# Nanobody edits against a Sellimonas HPr family protein

A helical tyrosine, offering both an aromatic ring and a hydroxyl, marks this site on the target, an HPr family phosphocarrier protein from Sellimonas. Structures and outcomes alike are computed: each verdict comes from rating a predicted interface, not from an assay.

Target sequence: MIQLAVRFRQNEDVPKFVDIVEKLPYHADLTSGKRVVDAKSLLGVFALSKASRLKLSIYANYTDIDPSHLNCLAEFSGKKSESDRQEIA

Starting nanobody: DVQLVESGGGLVQAGGSLGLSCAASGTIGKRNVFGWYRQAPGKQREMVATSPNPDRTKYADSAKGRFTISRDNAKNTVYLQMNSLKPEDTAVYYCNYQHLTSNNILIFYWGQGTQVTVSS

Backbone model:
Amino acid sequence: MIQLAVRFRQNEDVPKFVDIVEKLPYHADLTSGKRVVDAKSLLGVFALSKASRLKLSIYANYTDIDPSHLNCLAEFSGKKSESDRQEIA
Amino acid sequence: DVQLVESGGGLVQAGGSLGLSCAASGTIGKRNVFGWYRQAPGKQREMVATSPNPDRTKYADSAKGRFTISRDNAKNTVYLQMNSLKPEDTAVYYCNYQHLTSNNILIFYWGQGTQVTVSS
């Protein structure tokens, strides 16, 4: 299982996130504490999108997933450090 | 935290060669992937090559046979050797690092990019 801290900065981030996760051939959940939704469900993710401490869980081994597909999720990373997200020209 | 610094970009004539390097500083995780990505004007960023540790490298179809990714784990540096360059290879090239922590949390880092320009 792989986990990613998630932050949605704009409402437009939610459909982009769901579109990427839908293409993964693995089950994935978005959680906030005890609340759990299917990360492939647009309605479910929107319902949880304003919550704190969002976490994506992908039920696969890291070595089985194409690293370039995981990179599509990097823009939704919830890390606080400025150096985690460089502005892309 | 990890910082990535790319170097080696520049102007080269079609058919030429160029070597890029990306030095990573900070704490490097055991389960990690270095990669090279590029973004041409008006296009989306695309994968060029990835080097998972310890697994096999992967190349975009446009890079196969011309580009070689390699890494020096002692220096925490990843390289991209680009041969037989074409004008279509003109882009900003970005180094990427991703790793999985001991708690299975995925973390991403990007460099600021280095310009590669291939003239005809």
């Amino acid at each position: 299982m792989i986990q990613l801290a998630v932050r949605f900065r704009q409402n437009e981030d939610v459909p982009k996130f769901v579109d990427i996760v839908e293409k993964l051939p693995y089950h994935a959940d978005l959680t906030s504490g005890k609340r759990v939704v299917d990360a492939k469900s647009l309605l479910g993710v929107f319902a949880l999108s304003k919550a704190s401490r969002l976490k994506l869980s992908i039920y696969a081994n890291y070595t089985d997933i194409d690293p370039s597909h995981l990179n599509c999720l990097a823009e939704f990373s919830g890390k606080k450090s400025e150096s985690d997200r460089q502005e892309i020209a | 935290d990890v910082q990535l610094v790319e170097s080696g970009g520049g102007l080269v004539q079609a058919g030429g060669s160029l070597g890029l390097s990306c030095a990573a500083s900070g704490t490097i995780g055991k389960r990690n992937v270095f990669g090279w990505y590029r973004q041409a004007p008006g296009k989306q960023r695309e994968m060029v090559a990835t080097s998972p540790n310890p697994d096999r490298t992967k190349y975009a179809d446009s890079a196969k046979g011309r580009f070689t990714i390699s890494r020096d784990n002692a220096k925490n540096t990843v390289y991209l050797q680009m041969n037989s360059l074409k004008p279509e290879d003109t882009a900003v090239y970005y180094c990427n690092y991703q790793h999985l922590t001991s708690n299975n949390i995925l973390i991403f880092y990007w460099g600021q990019g280095t310009q590669v320009t291939v003239s005809s």

Numbering is sequential along each chain rather than by an antibody scheme, and residues belong to the binder unless marked as the target's.

At the start, R31, L100 and L106 surround that tyrosine, target Y62, and Q98 hydrogen-bonds to it. The CDR3 backbone at N104 and L106 pairs with the target strand at Q3. F108 lies against target L4, L70, N71 and A74, and K58 forms a salt bridge with target D66. Each mutant is made from, and compared with, the best design so far.

1. T50→I in CDR2, with N96→S and I107→F in CDR3, is predicted to boost binding greatly. I50 gains a nonpolar contact with target P67, where threonine has no steady partner. I107 only grazes target K79, whereas the phenyl ring spreads across the target loop at K79, S81 and E82. The pose shifts, and D1 hydrogen-bonds to target S81, though close to the like-charged target E82. The added packing plausibly outweighs the hydrogen bonds to target N71 lost from positions 96 and 37. All three edits are carried forward.

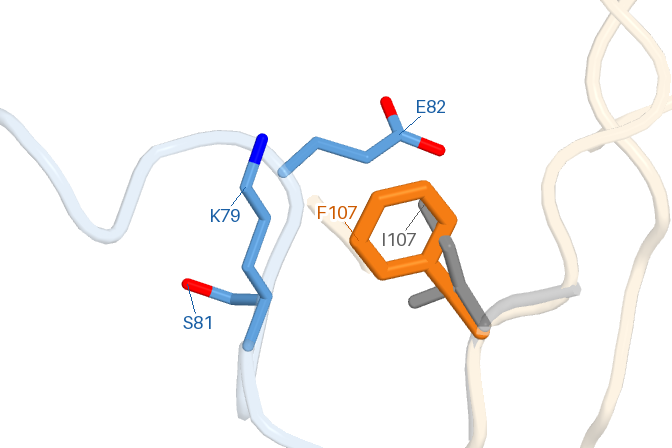
I107→F beside target K79, S81 and E82, with the old side chain gray, the new one orange and target residues blue. Each close-up shows one of several predicted models, with close polar atoms joined by dashes; the text counts only contacts that most of the models share.

2. I105→W, L106→W and Y109→R, all in CDR3, give what is expected to be a much weaker binder. Beforehand, I105 rests on target Q3, L106 on target Y62 and L70, and Y109 on target S81. The mutant cannot be placed reliably, so its contacts are unknown. Adjacent tryptophans may be too bulky for this paired stretch.

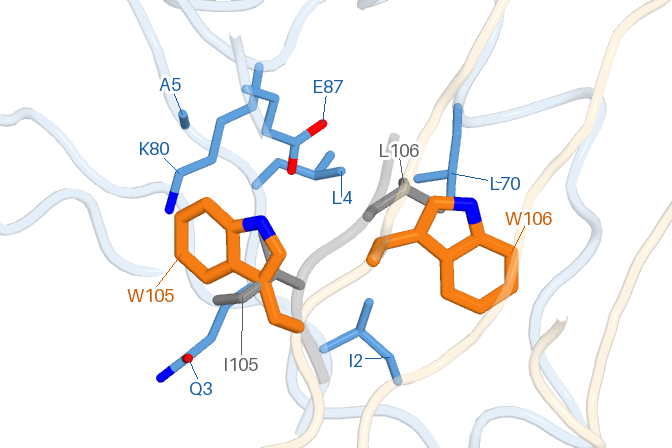
L106→W and I105→W near target I2, Q3, L4 and L70.

3. R31→V and V33→Y in CDR1, with Y109→I, are computed to be strongly unfavorable. V31 still meets target Y62 and Y33 still meets target P67, but I109 does not keep the tyrosine's contact with target S81, and I105 leaves target Q3. Those losses, or crowding by the ring at 33, may outweigh new hydrogen bonds from Y37 and Q98 to target N71.

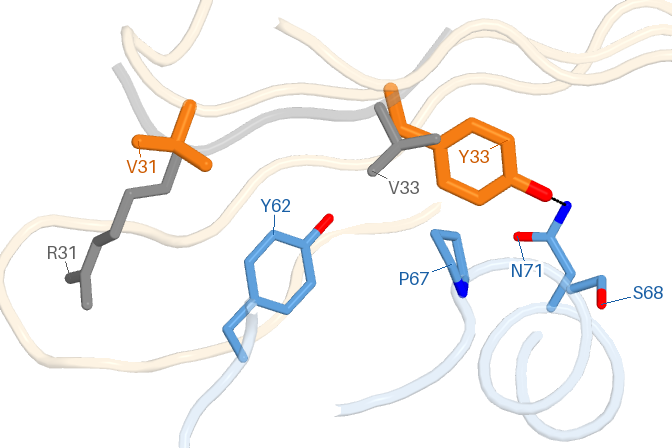
V33→Y and R31→V with target Y62, P67, S68 and N71.

4. The CDR3 edits N104→Y, L106→Q and Y109→Q are predicted to destabilize the complex severely. The original residues pair with the backbone of target Q3 and touch target Y62, L70 and S81, while the mutant has no dependable pose. A polar glutamine probably suits the nonpolar surface under L106 poorly.

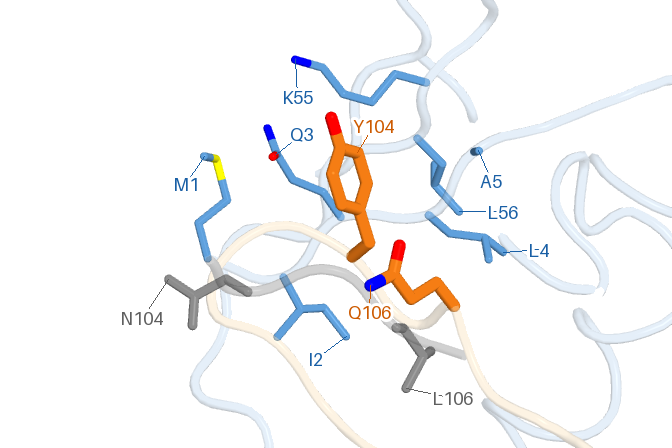
N104→Y and L106→Q, laid onto the earlier design's pose, near target M1, I2, Q3 and L4.

5. With R31→Y in CDR1 and L100→F and Y109→L in CDR3, binding is predicted to diminish sharply. The edits alter residues that touch target Y62, I2 and S81, and no trustworthy arrangement emerges. A rigid ring may not fit where L100 sits between target I2 and Y62, but the effects cannot be separated.

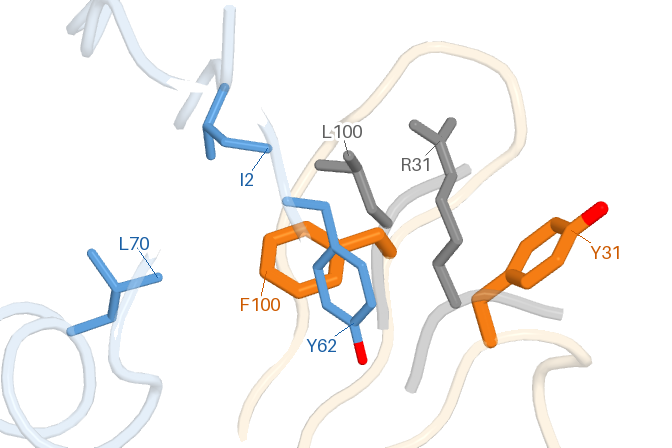
L100→F and R31→Y with target I2, Y62 and L70.

6. The mutant carrying N32→D in CDR1, S96→L and L100→M is expected to be a far weaker binder. D32 loses a faint contact with target Y62, M100 keeps leucine's partners, and L96 presses on target N71, which serine only skims. The pose moves, taking Y37 off target N71 and breaking Q98's hydrogen bond to target Y62. Nonpolar bulk at 96 may be displacing its neighbors.

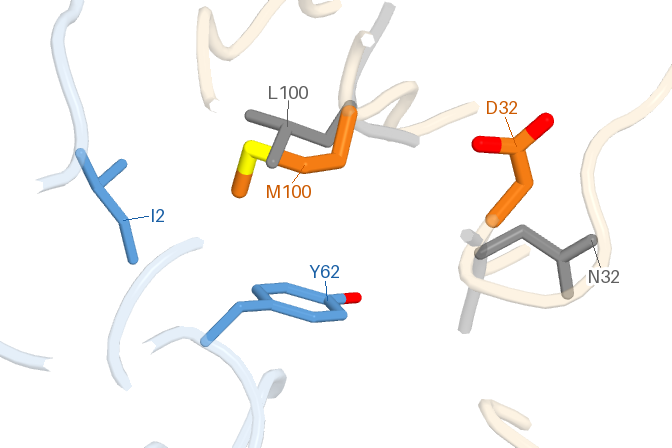
L100→M and N32→D beside target I2 and Y62.

7. H99→R, L100→A and F107→T in CDR3 are computed to be highly unfavorable. In the best design so far, H99 hydrogen-bonds to target E82, L100 covers target I2 and Y62, and F107 lies along the target's K79 loop. The mutant's placement is uncertain, but shrinking two large nonpolar side chains likely removes useful packing.

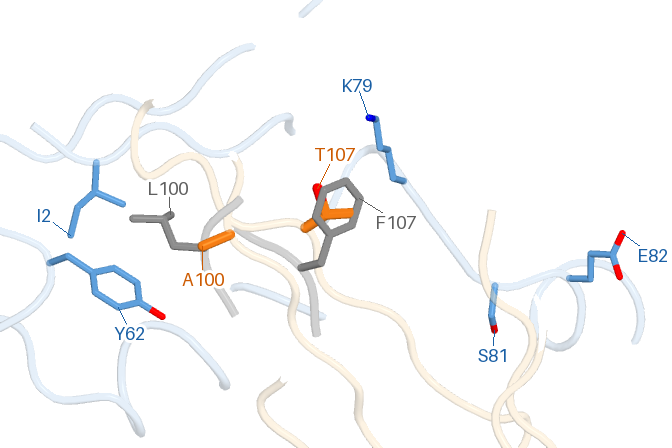
F107→T and L100→A with target I2, Y62, K79, S81 and E82.

8. K58→R in CDR2, together with N104→Q and F107→H, is predicted to diminish binding greatly. R58 keeps the salt bridge to target D66 and adds a hydrogen bond to target S68, and Q104 preserves the backbone pairing. The smaller, more polar H107 retains target K79 but loses target S81 and E82, and D1 releases target S81. Thinner coverage of that loop may contribute to the drop.

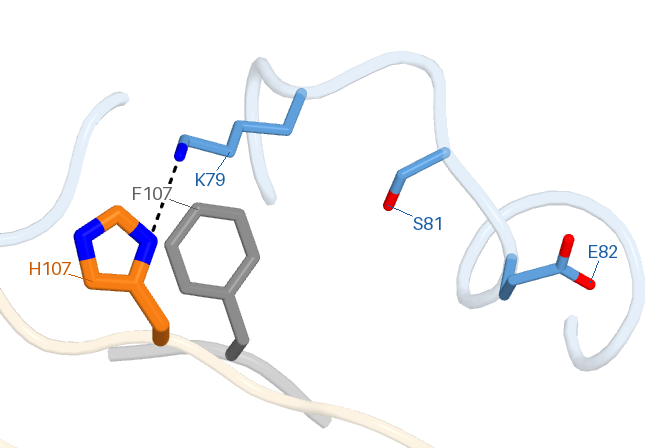
F107→H beside target K79, S81 and E82.

9. Q98→E, L100→I and N104→G in CDR3 are predicted to destabilize the complex substantially. Q98 hydrogen-bonds to target Y62 and the backbone of target P67, whereas E98 bonds to target N71 in a shifted pose. Charged glutamate cannot donate to a backbone carbonyl, which may explain the switch. I100 keeps leucine's partners and adds target P67, and G104 still pairs with target Q3.

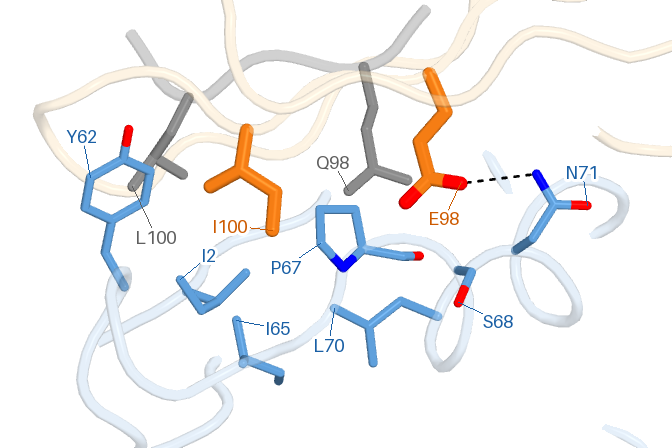
Q98→E and L100→I with target I2, Y62, P67 and N71.

10. R31→G, N104→R and I105→M yield a mutant expected to be a weaker binder. R104 adds contacts with target I2 and the backbone of target M1, and M105 reaches beyond target Q3 to target L4 and K55. However, glycine leaves position 31 hardly touching target Y62, F107 leaves target K79, and D1 releases target S81. The gains along the strand apparently do not cover these losses.

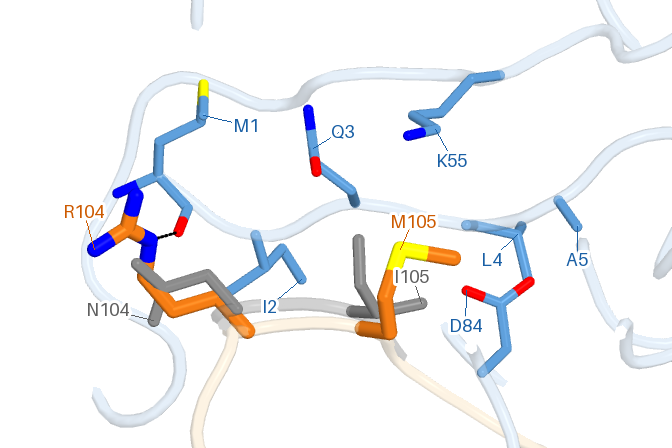
N104→R and I105→M near target M1, I2, Q3, L4 and K55.

11. R56→Q in CDR2, with L100→I and N104→H, is computed to be very unfavorable. Before the edits, R56 brushes target T63, L100 sits on target I2 and Y62, and N104 pairs with target Q3. The mutant has no reliable pose, and the old contacts do not explain so large an effect from fairly mild edits.

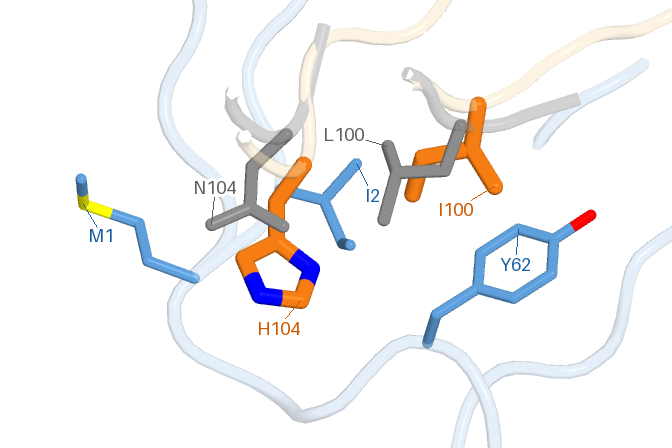
L100→I and N104→H with target M1, I2 and Y62.

12. After F107→D, F108→Y and Y109→L in CDR3, the design is expected to be a much weaker binder. Its new contacts cannot be assigned with confidence. Aspartate would put a negative charge near target E82, where F107 lies, and tyrosine would bring a hydroxyl into F108's largely nonpolar seat among target L4, L70 and A74. Either could be costly, as could removing the ring beside target S81.

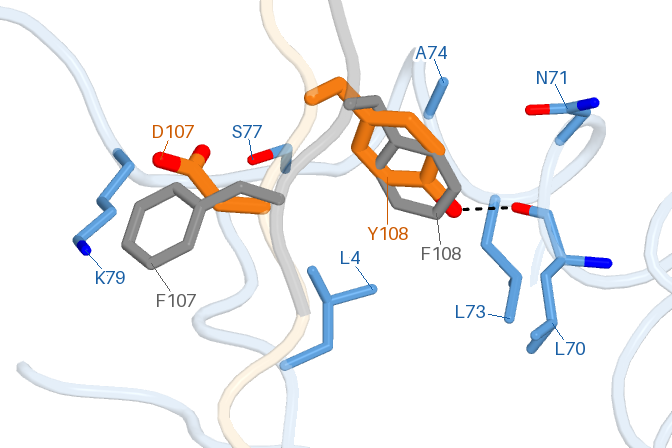
F108→Y and F107→D with target L4, L70, N71, A74 and K79.

13. N104→W, I105→H and L106→Q are predicted to destabilize the complex greatly. They replace the whole CDR3 stretch running alongside target Q3, and the binder finds no convincing position. Backbone pairing needs no particular side chain in principle, but here it may depend on support from L106 against target Y62 and L70.

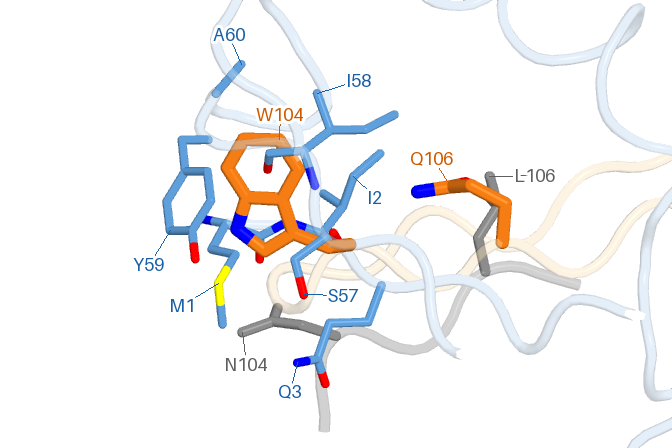
N104→W and L106→Q, laid onto the earlier design's pose, near target M1, I2 and Q3.

14. R31→V and N32→M in CDR1, with F107→N, are predicted to diminish binding. V31 stays against target Y62, while M32 loses asparagine's light touch on it. N107 reaches only target K79, and as the pose shifts, D1 leaves target S81 and I105 leaves target Q3. A small amide seems a poor substitute for the ring's broad face.

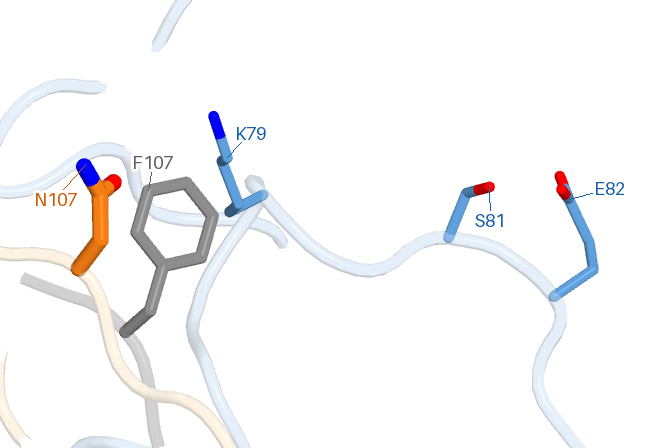
F107→N beside target K79, S81 and E82.

15. The combination of R31→N, S96→G and F107→V is computed to be unfavorable. N31 maintains contact with target Y62, but G96 loses serine's slight contact with target N71, and Q98 no longer bonds to the backbone of target P67. V107 has no lasting contact with the target loop, suggesting that this position needs reach as well as nonpolar character.

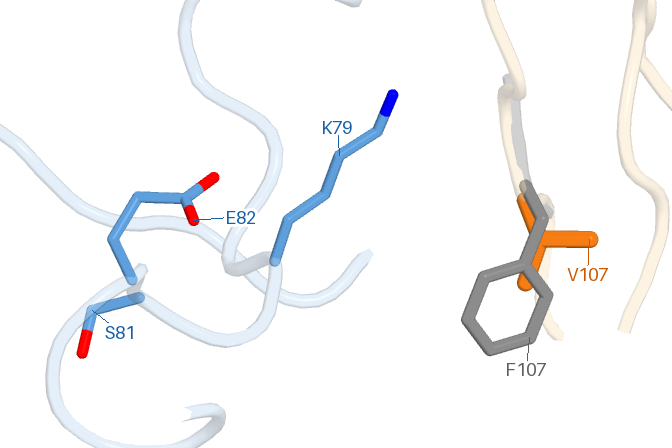
F107→V beside target K79, S81 and E82.

16. R31→Y and V33→T in CDR1, with P52→T in CDR2, are predicted to stabilize the complex. Y31 covers target T63 as well as target Y62. T33, similar in shape to valine, stays on target P67 and adds a hydrogen bond to target Y62, while position 52 remains marginal. Y37 and K58 gain hydrogen bonds to target N71 and S68, respectively, though I105 leaves target Q3 and L106 leaves target Y62. A better fit around the target tyrosine is a plausible cause, but R31→Y also occurs in mutant 5, so its accompanying edits matter. All three edits are kept.

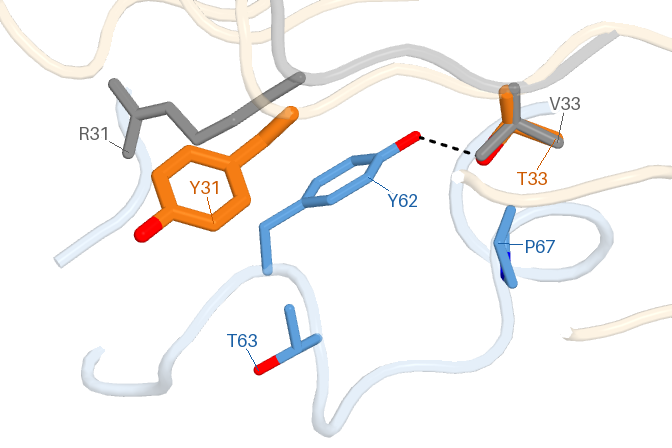
V33→T and R31→Y with target Y62, T63 and P67.

Mutant 16 is the best design overall and is expected to be a far stronger binder than the start, with a confidently predicted interface. It carries R31→Y, V33→T, T50→I, P52→T, N96→S and I107→F.

Final sequence: DVQLVESGGGLVQAGGSLGLSCAASGTIGKYNTFGWYRQAPGKQREMVAISTNPDRTKYADSAKGRFTISRDNAKNTVYLQMNSLKPEDTAVYYCSYQHLTSNNILFFYWGQGTQVTVSS

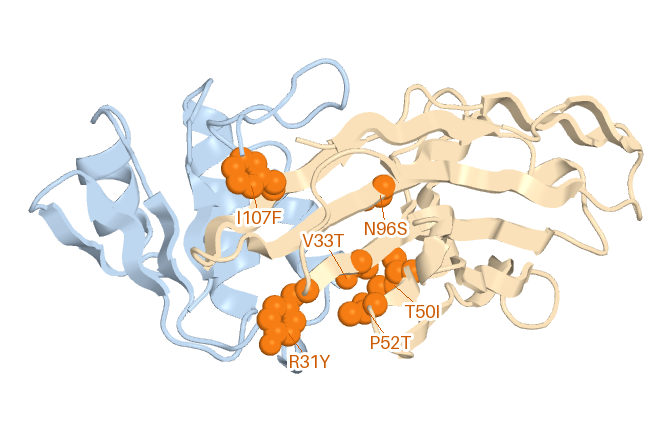
The whole final complex, with the target pale blue, the binder pale orange and side chains that differ from the start as orange spheres.

Because edits always come in groups, the preference at any one position is an inference. Around target Y62 and P67, the predictions favor packing mixed with neutral hydrogen bonding: tyrosine at 31, a compact threonine at 33, isoleucine at 50 and glutamine at 98. K58 complements target D66, and R56 bonds to the backbone of target T63. At target N71, a small polar S96 works alongside framework Y37 and W110.

In CDR3, the predictions favor backbone pairing from N104 and L106 to target Q3, leucines at 100 and 106 against target I2, and F108 in the nonpolar patch formed by target L4, L70, L73 and A74. They also favor phenylalanine at 107 beside target K79, its remaining partner in the final design. They disfavor smaller or polar residues at 107, a negative charge at 98, bulk at 33 or 96, and replacing L100, N104, L106 or Y109, since every mutant that does so is predicted to bind more weakly.